# Editing an antibody against a Clostridioides helix-turn-helix domain

A tyrosine on one helix of this Clostridioides helix-turn-helix domain lay where loops from both chains of an antibody Fv met. We followed that Fv through a series of edits, each made on the running best. All structures and binding changes here were computed by a model, and none was measured.

The target: MKLSKLKELREQKGYTQQTLSTKMGMSIRAYAYKENGQRDFTVEELEQILYYLDINANELLEPHRKID

The starting design: VH: QVQLQESGPGLVAPSQSLSITCTVSGFGVFIQPINWVRQPPGKGLEWLGMIGLFGSTSYNSALKSRLSISKDNSKSQVFLKMNSLHTDDTARYYCARIKPISERYWGQGTTLTVSS VL: DIVLTQSPASLSASVGETVTITCRASGNISDELAWYQQKQGKSPQLLVYYNSSLSDGVPSRFSGSGSGTQYSLKINSLQPDDFGSYYCQHNDFYFLTFGGGTKLEIK

Computed backbone of the complex, before any changes:
């Protein structure tokens, strides 16, 4: 997960951490922890992030991830 | 661009199972989130369930025990399965991509008749 | 789960009239409401998303408004092509719901 890219894209879409965390059913504290790199997002949380930001998964996935 | 097309059996007997396929195009490697919706003749739209980018699912609570949604990214297909069919399940069945803020994409739908 | 209550269920009007359809949500949906038009035998077509944003190609005589739990679709100067069914719709990632629909018929 490209966490600096996530922050950039969230802000470009006009979402605060509060707005996005509320849409995801997360507390803002839990979201902030994960966006700041203190904890990993789950697969289900990643699905929601990609949905709400309306972005391709490759924009957030690490470049070293091989997809043959 | 993005296109969705439903295909199904057309006519099925009560108590049998339905399987409908949504063939999608215009997505990348992973099929984007897809919702299933049905419409009985002369009636309103009813949401059935969804499948997410990585395979999470959610279902209409009234129908959950009879529904299963799955997909095969390699075939660009999403599947709706419904068990224990009743005549009340007669409807037009749609797959749709519903984006959070902007455009919606709908297939043309396929008609299912549940009759003896 | 959010329930959408749409009214009226049916409406008769003449070409040139202005009509309003309402949609009430069981909880605050924060402008996350869409409106569809559906012609008989066709798939639903998006008119309005995010409460008040017109989908591409939709005439400006359609407008969405409201906030919180109360929303409306207004159609000014009805045209023959506007007769059909209208649905409001709300969703989050996991769940989606429609209003019961409004059938708009020519008087």
């Amino acid at each position: 997960m490209k966490l600096s890219k996530l922050k950039e894209l969230r802000e470009q879409k006009g979402y605060t951490q509060q707005t996005l965390s509320t849409k995801m059913g997360m507390s803002i504290r839990a979201y902030a922890y994960k966006e700041n790199g203190q904890r990993d997002f789950t697969v289900e949380e990643l699905e929601q992030i990609l949905y709400y930001l309306d972005i391709n998964a490759n924009e957030l996935l690490e470049p070293h991830r091989k997809i043959d | 661009q993005v296109q969705l097309q439903e295909s199904g059996p057309g006519l099925v007997a009560p108590s049998q199972s339905l399987s409908i396929t949504c063939t999608v195009s215009g997505f990348g490697v992973f099929i984007q989130p897809i919702n299933w919706v049905r419409q009985p003749p002369g009636k309103g739209l009813e949401w059935l369930g969804m499948i997410g980018l990585f395979g999470s699912t959610s279902y209409n609570s009234a129908l959950k025990s009879r529904l299963s949604i799955s997909k095969d990214n390699s075939k660009s297909q999403v599947f709706l399965k419904m068990n224990s069919l009743h005549t009340d399940d007669t409807a037009r069945y749609y797959c749709a991509r519903i984006k959070p803020i902007s455009e919606r994409y709908w297939g043309q739908g396929t008609t299912l008749t549940v009759s003896s | 789960d959010i329930v959408l209550t749409q009214s009226p269920a049916s409406l008769s009007a003449s070409v040139g009239e202005t009509v309003t359809i309402t949609c009430r949500a069981s909880g605050n949906i924060s402008d996350e409401l869409a409106w569809y038009q559906q012609k008989q035998g066709k798939s639903p077509q998006l008119l309005v998303y995010y409460n008040s944003s017109l989908s591409d190609g939709v005439p400006s005589r359609f407008s969405g408004s409201g906030s919180g739990t109360q929303y409306s679709l207004k159609i000014n100067s009805l045209q023959p092509d506007d007769f059909g069914s209208y649905y409001c719709q709300h969703n989050d990632f996991y769940f989606l719901t429609f209003g019961g629909g409004t059938k708009l018929e020519i008087k």

Numbering is sequential along each chain. Binder residues carry VH or VL, and unprefixed residues, like that tyrosine, Y51, belong to the target.

## 1. VL D92P

I'd call VL D92P a predicted loser for binding. This CDR-L3 position only grazed Y51 and Y52, before and after. VL N91 gained a backbone hydrogen bond to Y51, but contacts with E47, Q48 and L50 were lost elsewhere, perhaps because proline constrained the loop.

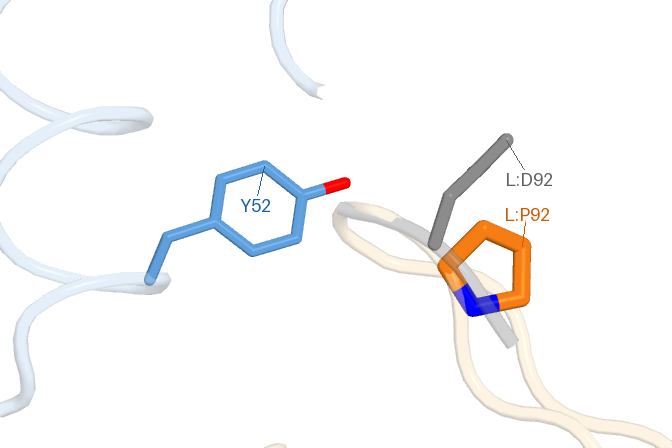
VL D92P near Y52, with the old side chain gray, the new one orange and target residues blue. These views use one predicted model apiece and draw its polar contacts as dashes; a bond that most other predictions lack is treated as absent in the text.

## 2. VL Y94H

VL Y94H had an unfavorable effect on predicted binding. The CDR-L3 tyrosine had rested against Q48, whereas histidine hydrogen-bonded to E44 and Q48, and VH F54 lost contact with L50. The new bonds apparently did not repay the lost packing.

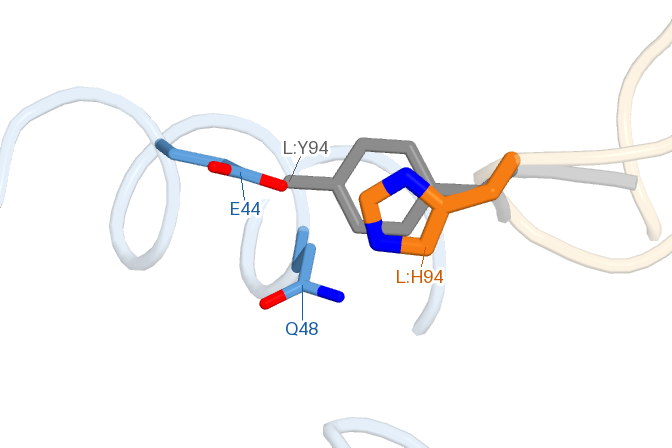
VL Y94H with E44 and Q48.

## 3. VH I31N

Basically, VH I31N pushed predicted binding upward, and it became the running best. The CDR-H1 isoleucine had no lasting contact. Asparagine hydrogen-bonded to the I55 backbone and lay against N56, while VH Q32 settled against Y51. A small amide plausibly suited the exposed backbone of this target loop.

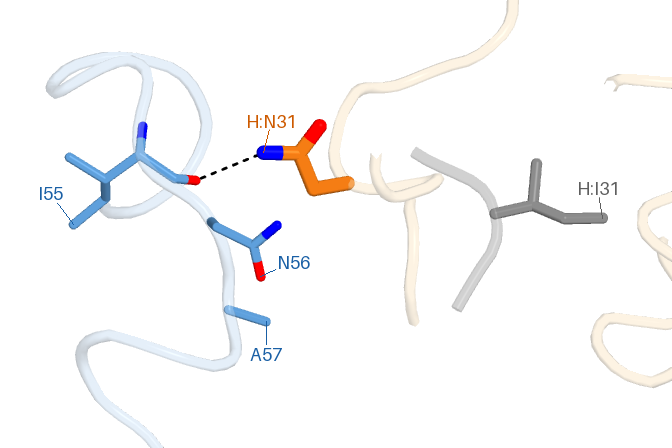
VH I31N with I55, N56 and A57, the old binder overlaid on the new pose.

## 4. VL F93L

Put simply, VL F93L made the binder stick far less tightly in the prediction. The CDR-L3 phenylalanine had nestled among E47, Q48, Y51 and Y52, its backbone bonding to Y52. With leucine, the model could not place the binder reliably, suggesting that this patch needed a broad, flat ring.

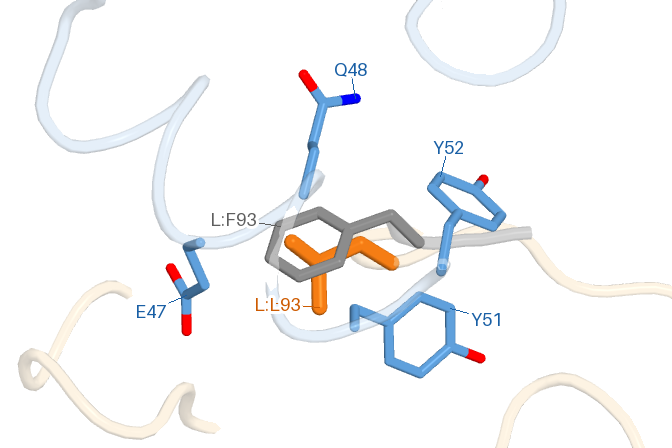
VL F93L with E47, Q48, Y51 and Y52.

## 5. VH F54A

In the VH F54A variant, the modelled hold on the target was weaker. The CDR-H2 ring had covered V43, L46, E47 and L50. Alanine kept only E47, backbone hydrogen bond included, so the likely cost was uncovering a hydrophobic stretch of helix.

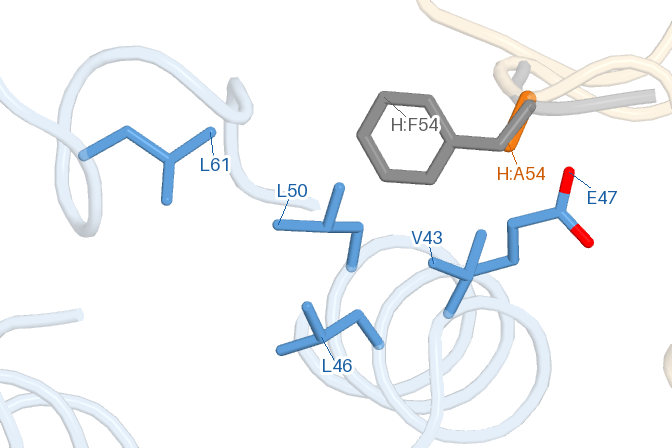
VH F54A with V43, L46, E47, L50 and L61.

## 6. VH G52S + VL F93E

The binder was altered by VH G52S + VL F93E, and its predicted grip loosened greatly. No trustworthy pose emerged. The CDR-H2 glycine had only skimmed E47, while glutamate replaced a central ring with negative charge near that acidic residue. Losing the ring again was a plausible cause, though the serine's share stayed unknown.

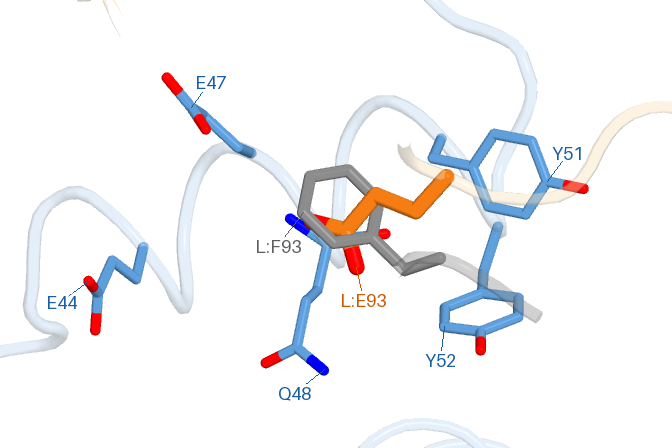
VL F93E with E44, E47, Q48, Y51 and Y52.

## 7. VH V29G + VH K99L

I'd call VH V29G + VH K99L a loser for computed binding. VH position 29, in CDR-H1, had no persistent contact either way. In CDR-H3, leucine lay against Y51 and D54 but gave up lysine's salt bridge to D54. VH S102 gained a bond to D54, while VH Q32 let go of both residues. Neither edit could be blamed alone.

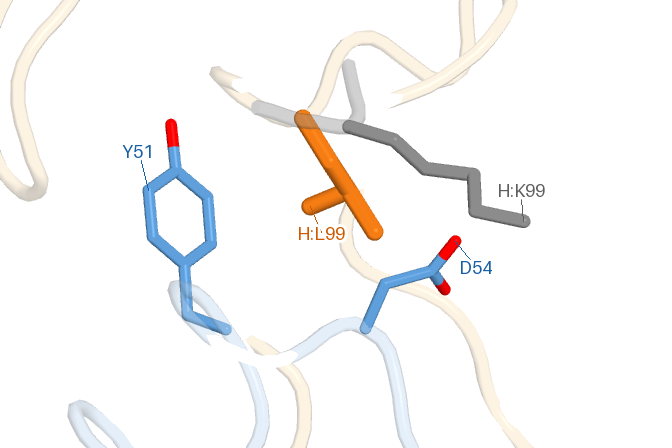
VH K99L with Y51 and D54.

## 8. VH L53Y

VH L53Y was about neutral for predicted binding and was not kept. In CDR-H2, tyrosine preserved leucine's backbone bond to E47, packed against E47, L50 and Y51, and bonded to the backbone of the latter two. But VH Q32 and VH P33 lost Y51, and VH Q32 also lost D54, so gains and losses seemingly cancelled.

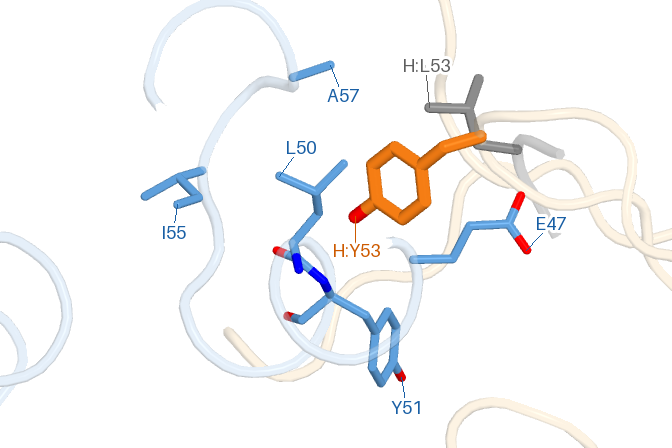
VH L53Y with E47, L50, Y51, I55 and A57.

## 9. VH L53V

Basically, VH L53V moved predicted binding up, and it joined VH I31N in the running best. The smaller valine kept the same backbone bond to E47, while VH F54 lost touch with L46. These contacts did not explain the gain.

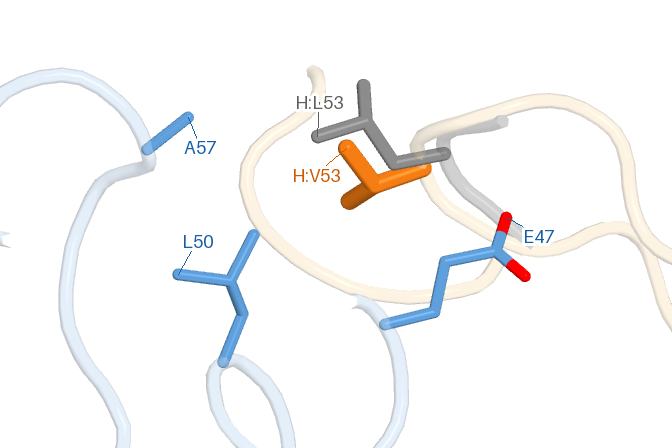
VH L53V with E47, L50 and A57.

## 10. VL E32L + VL D92Q

Put simply, VL E32L + VL D92Q left the modelled binder clinging much less tightly. In CDR-L1, leucine traded a salt bridge with K23 for packing against K23 and Y52. The glutamine's backbone bonded to Y51. The pose shifted, and VH G55 and VH S56 lost their backbone bonds to E47. The missing charge pair may have mattered, but was not tested alone.

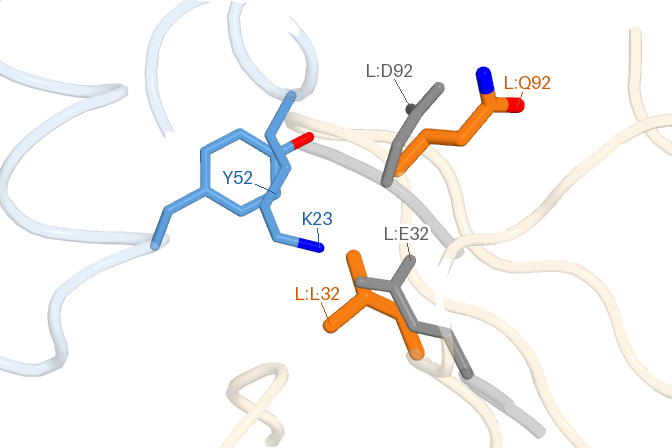
VL E32L + VL D92Q with K23 and Y52.

## 11. VH S56K + VH P100L

With VH S56K + VH P100L, the predicted hold was weaker. In CDR-H2, lysine exchanged serine's hydrogen bonds to E47 for a salt bridge with E44. In CDR-H3, leucine kept proline's contact with Y51 and added a backbone bond to D54. VH G55 also lost E47, and VH K99 its salt bridge. Abandoning E47 may have hurt, though the edits were not separated.

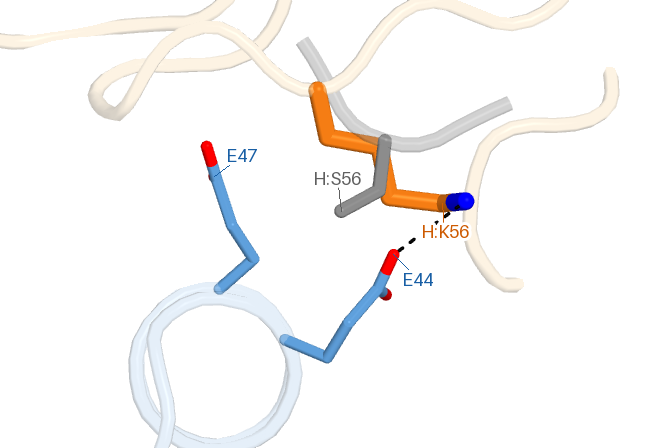
VH S56K with E44 and E47.

## 12. VH G55V

VH G55V left the predicted grip about as it was, so glycine stayed. This CDR-H2 position kept its backbone bond to E47 and gained packing against V43 and E44, while VH V53 lost its own bond to E47. That looked like an even trade.

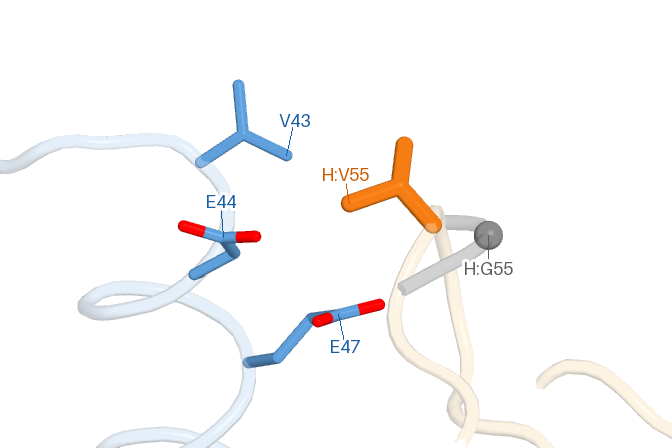
VH G55V with V43, E44 and E47.

## 13. VH Q32N

I'd count VH Q32N as a loss for predicted binding. The CDR-H1 glutamine had leaned on Y51 and hydrogen-bonded to D54. Asparagine held neither, probably because it was one carbon too short, and new contacts nearby with L50 and A57 did not compensate.

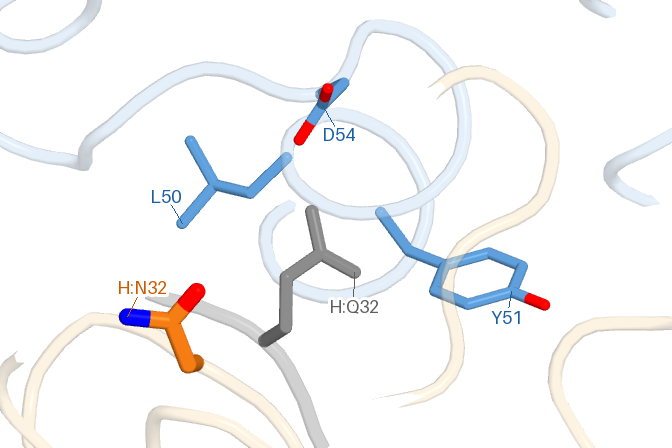
VH Q32N with L50, Y51 and D54.

## 14. VH G55K

VH G55K was unfavorable for computed binding. Despite its opposite charge, lysine merely brushed E47. The backbone bonds to E47 from here and VH S56 disappeared, as did the VL E32 salt bridge. Since valine had been tolerated, disrupted bonding seemed a likelier cause than a strict need for glycine.

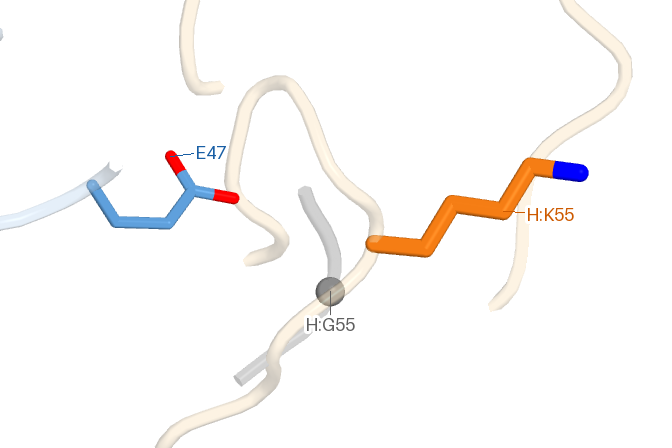
VH G55K with E47.

## 15. VH S56T + VH I101T

Basically, VH S56T + VH I101T raised predicted binding, and both entered the running best. At VH position 56, threonine retained serine's backbone and side-chain bonds to E47 and added packing against E44, plausibly through its extra methyl. At VH position 101, in CDR-H3, threonine just reached D54, where isoleucine had no stable contact. The credit belonged to the pair.

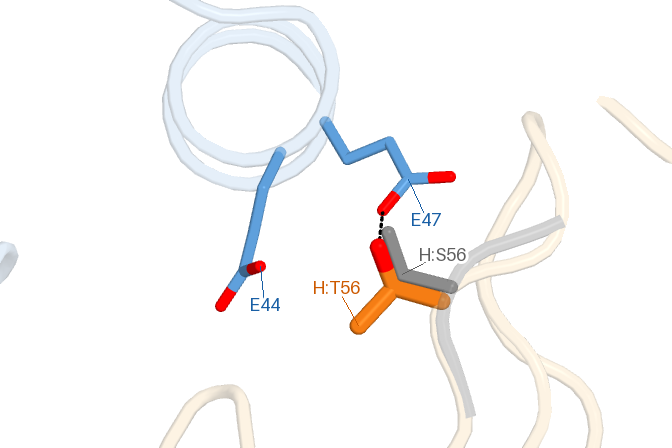
VH S56T with E44 and E47.

## 16. VH K99G

Put simply, VH K99G left the binder sticking about as before in the model, and lysine was retained. Glycine gave up the D54 salt bridge and only grazed Y51, while VH P100 gained contact with D54. The bridge thus looked dispensable, and a doubtful explanation for variant 7.

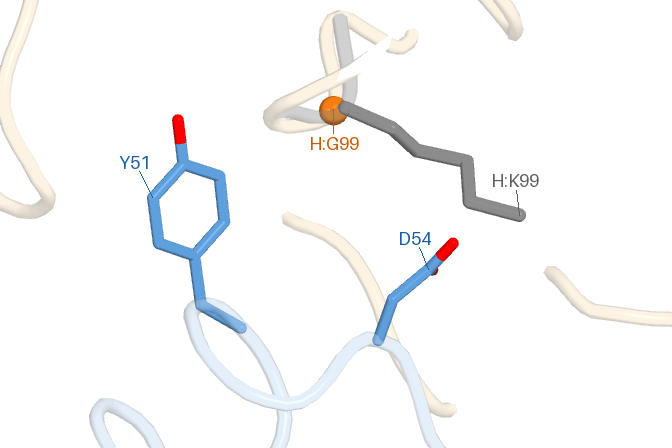
VH K99G with Y51 and D54.

## What this target wants

The overall best was variant 15, carrying VH I31N + VH L53V + VH S56T + VH I101T. It had a confidently modelled interface and far better predicted binding than the start.

Its sequence: VH: QVQLQESGPGLVAPSQSLSITCTVSGFGVFNQPINWVRQPPGKGLEWLGMIGVFGTTSYNSALKSRLSISKDNSKSQVFLKMNSLHTDDTARYYCARIKPTSERYWGQGTTLTVSS VL: DIVLTQSPASLSASVGETVTITCRASGNISDELAWYQQKQGKSPQLLVYYNSSLSDGVPSRFSGSGSGTQYSLKINSLQPDDFGSYYCQHNDFYFLTFGGGTKLEIK

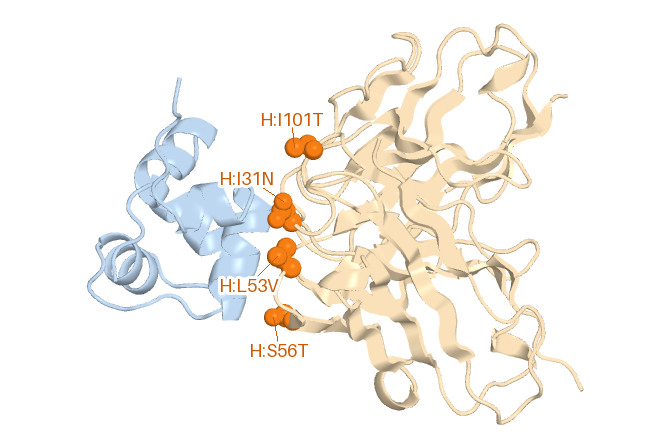
The final complex, target pale blue and binder pale orange, with side chains that differ from the start as orange spheres.

The predictions favored two aromatic rings on the target helix: VL F93 among E47, Q48, Y51 and Y52, and VH F54 over V43 and L50. They also preferred tyrosine to histidine at VL position 94, beside Q48. VH P33, VH P100 and VL N91 helped enclose Y51.

Around that core, they favored amides of the right reach, with VH N31 at the N56 loop and VH Q32 spanning Y51 and D54. The favored CDR-H2 had valine at VH position 53 and cradled E47 with backbone bonds and the hydroxyl of VH T56. VL E32 paired with K23, though its individual worth remained uncertain.

The predictions argued against shrinking either phenylalanine, shortening VH Q32, putting proline at VL position 92, or placing lysine where it disrupted the bonds to E47. Extra contacts tended to bring no benefit when existing ones were lost in exchange.